The target is the tRNA threonylcarbamoyladenosine biosynthesis protein TsaE.

Target sequence: MPDKRELNKIITNSPEETVGVGKKIASRLKSGDIIYLYGELGSGKTVLVKGICQGLGVKEDVTSSSFVIATEYKGKILVSHIDLYRLDKGDIAELPIDEYILQDGITLIEWADRINNRYKEGLCIKINIIGTNKREFIFENFRD

Starting antibody Fv, numbered sequentially along each chain: VH: QVQLQESGPGLVKPSETLSLTCTVSGFLMAFYVWHWVRQAPGKGLEWLGVIFHEGDTLYNTPFTSRLTISVDTSKNQFSLKLSSVTAADTAVYYCARESSKYLDHWGQGTLVTVSS VL: EIVLTQSPDFQSVTPKEKVTITCRASQSNQAGVHWYQQKPDQSPKLLIKHSDFLLSGIPSRFSGSGSGTDFTLTINSLEAEDAATYYCQQLYNNRITFGQGTKLEIK

All structures and changes in binding here are computed predictions, not measurements.

Does the light-chain H50->S candidate bind more tightly than its parent, the starting design? No, it is predicted to bind less tightly. The histidine hydrogen-bonds to target E72 and rests against E72, K74 and L78. Serine is probably too short to fill that space, and the candidate has no reliable pose.

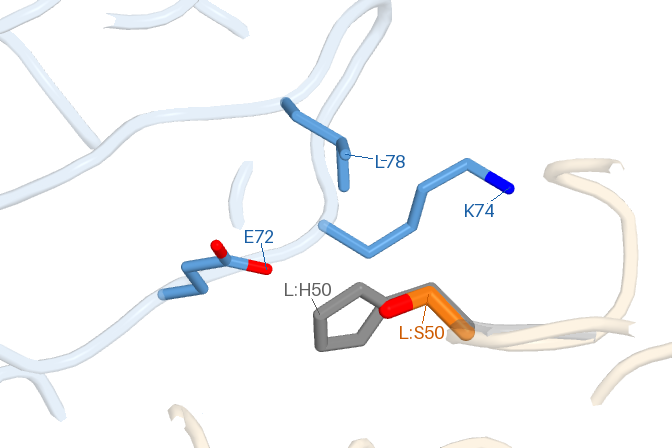
Light-chain H50->S overlaid on the parent's pose, with the old side chain gray, the new one orange, and target E72, K74 and L78 blue. Only one of the repeated predictions is pictured each time, with dashes for its possible hydrogen bonds; the text counts only contacts that most of the models share.

Does heavy-chain Y102->F do anything to binding? Yes, it weakens predicted binding. The tyrosine touches target E72 and hydrogen-bonds to it, whereas phenylalanine lacks the hydroxyl. That loss may matter in this parent, but the new pose is too uncertain to tell.

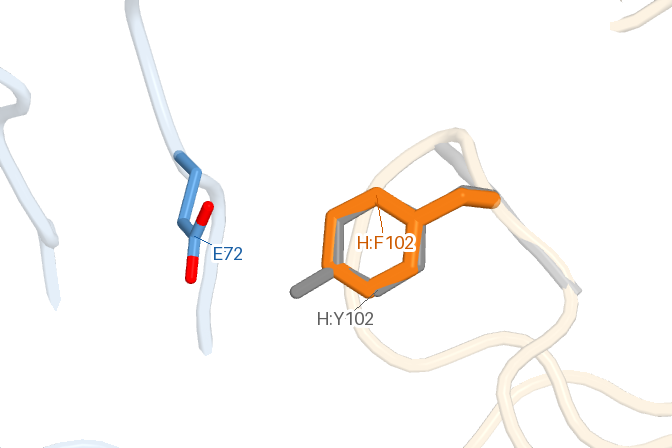
Heavy-chain Y102->F beside target E72.

Does heavy-chain S100->Q leave affinity intact? No, computed affinity drops. The serine nestles against target T71 and E72 and hydrogen-bonds to the E72 backbone. The longer glutamine may not fit so close to the main chain, though no dependable pose emerges to confirm this.

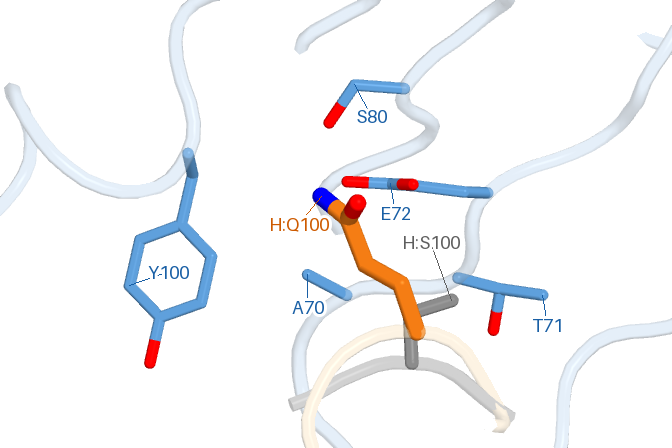
Heavy-chain S100->Q overlaid on the parent's pose, near target A70, T71 and E72.

Does light-chain H50->E give tighter binding than the parent has? No, modelled binding is looser. The candidate cannot be placed with confidence, but replacing a hydrogen-bond partner of target E72 with another acid would plausibly cause repulsion.

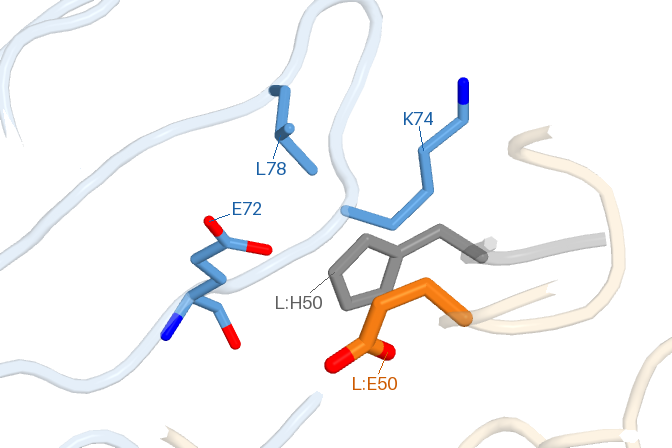
Light-chain H50->E with target E72, K74 and L78.

Does heavy-chain E98->Q affect binding at all? Yes, it greatly strengthens predicted binding, and this candidate becomes the parent. The glutamate has no steady target contact, and glutamine only grazes target V68. Elsewhere, heavy-chain F31 trades its backbone hydrogen bond to target Y100 for one to the I69 backbone, heavy-chain Y32 bonds to target Y100, and heavy-chain V33 meets target F67. The benefit may come from shedding a negative charge near a partly hydrophobic, partly acidic surface.

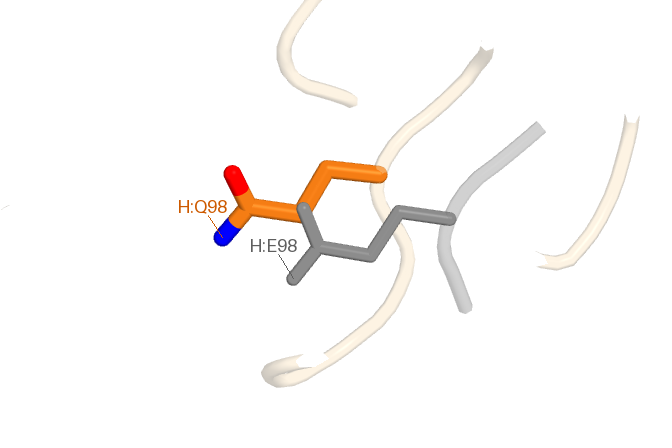
Heavy-chain E98->Q, with no target residue close enough to draw.

Does affinity survive heavy-chain S100->N and K101->Y together? No, it is predicted to fall sharply. In the parent, the serine bonds to the backbone of target E72 and the lysine forms a salt bridge with target E60. Asparagine adds bulk and tyrosine removes the charge, but no trustworthy pose results, and neither edit can be blamed alone.

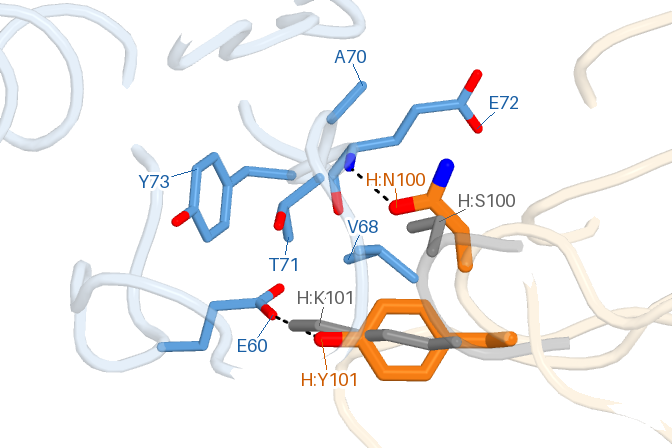
Heavy-chain S100->N and K101->Y near target E60, T71, E72 and Y73.

Does the light-chain H50->K candidate hold the target more tightly than the parent? No, far less tightly, by prediction. Lysine forms a salt bridge with target E60, bonds to the E72 backbone and touches Y73, abandoning the histidine's packing against E72, K74 and L78. The new contacts apparently cannot replace the ring's fit.

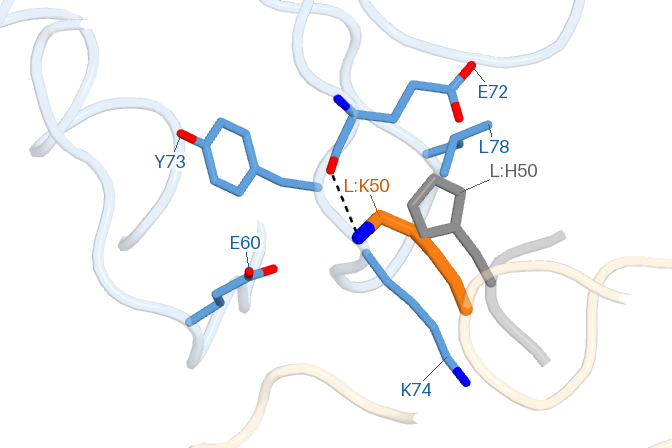
Light-chain H50->K among target E60, E72, Y73, K74 and L78.

Does heavy-chain Y32->M make any difference? Not really: it is predicted to be neutral, so the parent stays. The tyrosine's hydrogen bond to target Y100 gives way to methionine packing against I69 and Y100, while heavy-chain F31 loses its backbone bond to target I69. Gains and losses may roughly cancel.

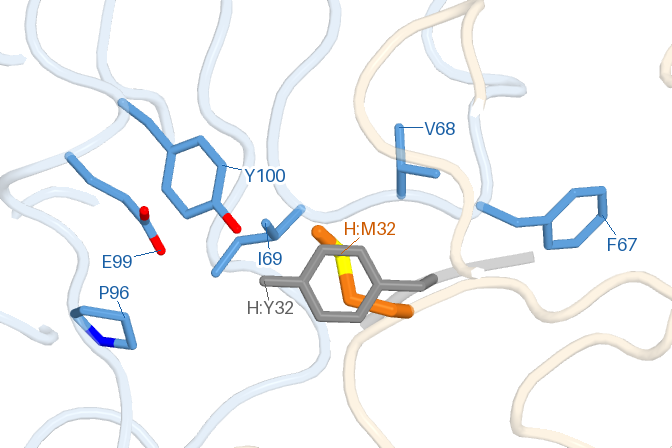
Heavy-chain Y32->M near target I69, P96, E99 and Y100.

Does heavy-chain F52->N leave affinity unchanged? No, computed affinity actually increases, and the edit is kept. Both side chains touch target F67, but with the smaller asparagine, heavy-chain V50 and D56 reach that ring too. Less bulk may let the loop settle around it, outweighing some hydrogen bonds lost elsewhere.

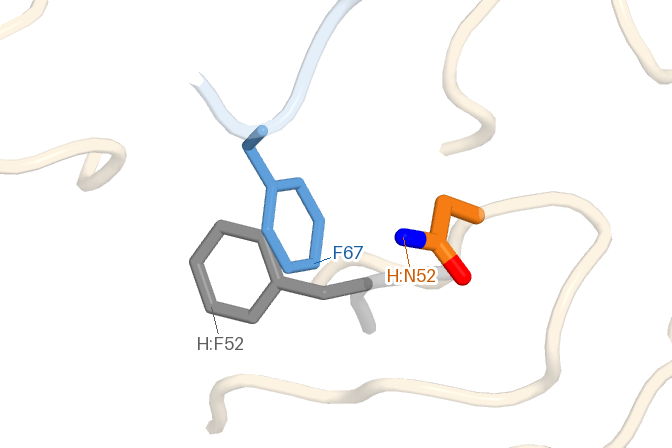
Heavy-chain F52->N beside target F67.

Does the heavy-chain V33->F candidate bind more tightly than this new parent? No, it is expected to bind far less tightly. Phenylalanine touches target F67 and V68 just as valine does, but heavy-chain V50 loses contact with target F67. The large ring probably crowds this patch, however well its hydrophobic character seems to match.

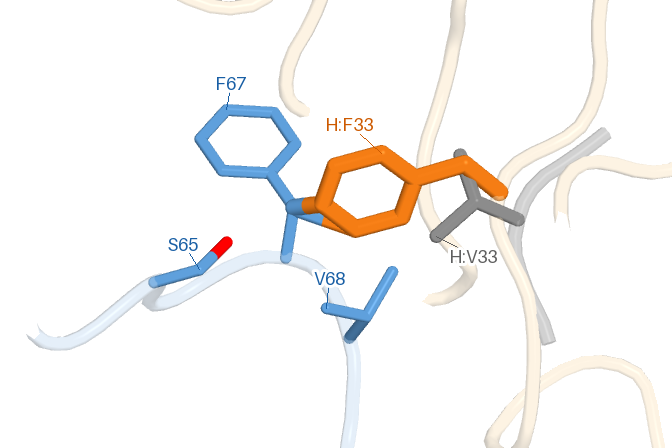
Heavy-chain V33->F with target S65, F67 and V68.

Does heavy-chain F31->I do anything to binding? Not really: modelled binding is about the same, and the edit is set aside. Isoleucine keeps contact with target I69, L95 and P96, loses L87, D91 and E94, and touches Y100 without the former backbone hydrogen bond. New contacts may compensate, as heavy-chain A30 meets target D91 and heavy-chain N52 bonds to the backbone of target F67.

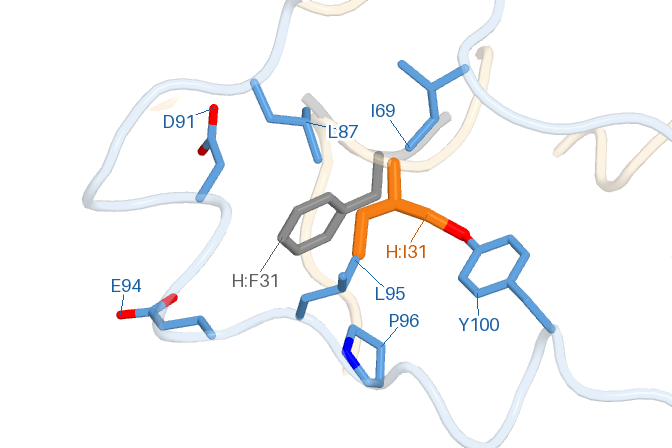
Heavy-chain F31->I among target I69, L87, D91, L95, P96 and Y100.

Does heavy-chain F31->A leave affinity where it is? No, predicted affinity rises, making this the parent. Of the ring's packing partners, alanine retains only target P96, yet it keeps the backbone bond to target Y100 that isoleucine loses. Heavy-chain A30 and N52 make the same gains as with isoleucine, and heavy-chain L28 reaches target L95. A small side chain seems to let its neighbours fit better.

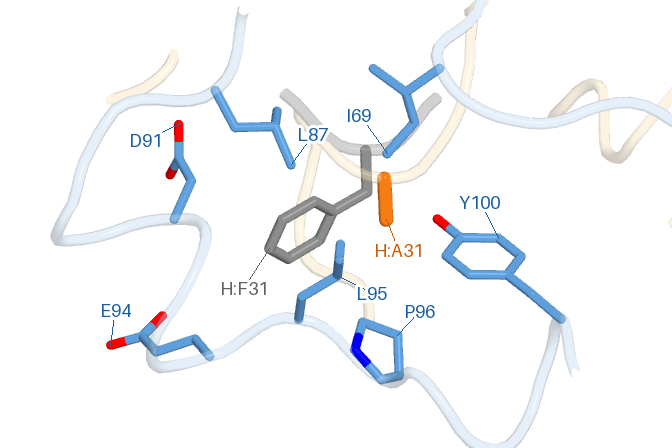
Heavy-chain F31->A among target I69, L87, D91, L95, P96 and Y100.

Do heavy-chain V33->G and light-chain F53->I together tighten binding? Yes, modelled binding is tighter, and both are carried forward. Glycine exchanges valine's packing against target F67 and V68 for a backbone-to-backbone hydrogen bond with F67, and heavy-chain A31 gains a similar bond with target I69. The isoleucine keeps the phenylalanine's contact with target L78 but loses K74. Closer backbone pairing is a plausible cause, although the two edits' contributions cannot be separated.

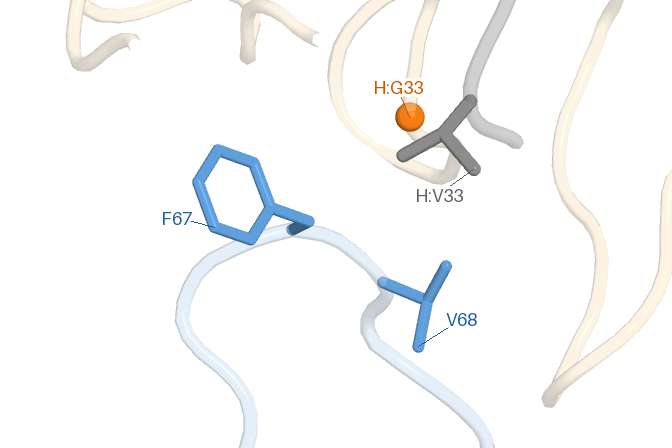
Heavy-chain V33->G with target F67 and V68.

Does heavy-chain Y102->N change binding at all? Not really: the prediction is neutral, and tyrosine stays. Asparagine makes no lasting target contact, so the hydrogen bond and packing with target E72 appear dispensable in this parent. The contacts do not explain why phenylalanine fares worse in the starting design.

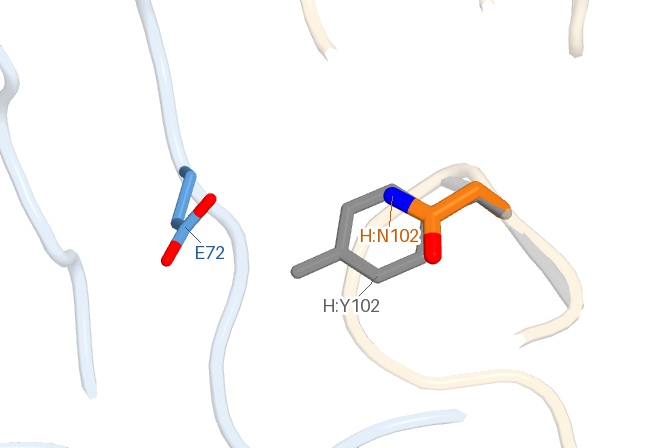
Heavy-chain Y102->N beside target E72.

The best design overall carries heavy-chain F31->A, V33->G, F52->N and E98->Q with light-chain F53->I. It has a confidently modelled interface and is predicted to bind far better than the start.

Its sequence: VH: QVQLQESGPGLVKPSETLSLTCTVSGFLMAAYGWHWVRQAPGKGLEWLGVINHEGDTLYNTPFTSRLTISVDTSKNQFSLKLSSVTAADTAVYYCARQSSKYLDHWGQGTLVTVSS VL: EIVLTQSPDFQSVTPKEKVTITCRASQSNQAGVHWYQQKPDQSPKLLIKHSDILLSGIPSRFSGSGSGTDFTLTINSLEAEDAATYYCQQLYNNRITFGQGTKLEIK

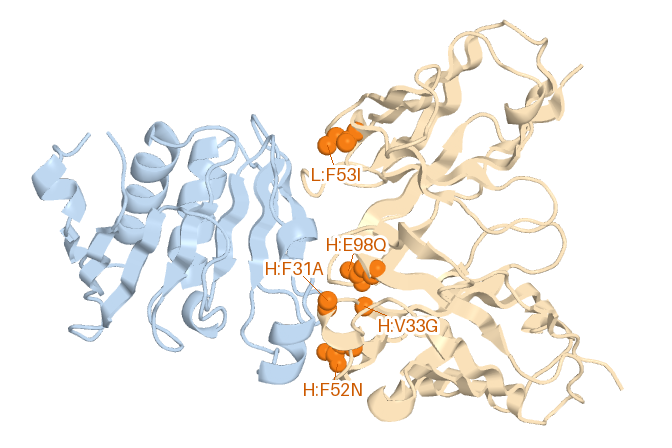
The whole final complex, with the target pale blue, the binder pale orange and side chains that differ from the start as orange spheres.

What, then, does TsaE want from a binder? Along target F67 to I69, the predictions favor small residues and backbone pairing: alanine at heavy-chain 31 and glycine at 33, the latter tested only alongside light-chain I53, which lies against target L78. They also favor asparagine over phenylalanine at heavy-chain 52 and, strongly, neutral glutamine over glutamate at 98.

Around target E72, the predictions favor keeping histidine at light-chain 50 and a compact serine at heavy-chain 100. Salt bridges complete the modelled interface, joining heavy-chain K101 and E54 to target E60 and R86, and light-chain K49 and D52 to target E72 and K74. Heavy-chain 32 tolerates methionine and 102 tolerates asparagine in the parents tested, though phenylalanine at 102 calls for caution. Above all, the predictions advise against bulk at heavy-chain 33 or 100, an acid at heavy-chain 98, and trading light-chain H50 for a small or charged side chain.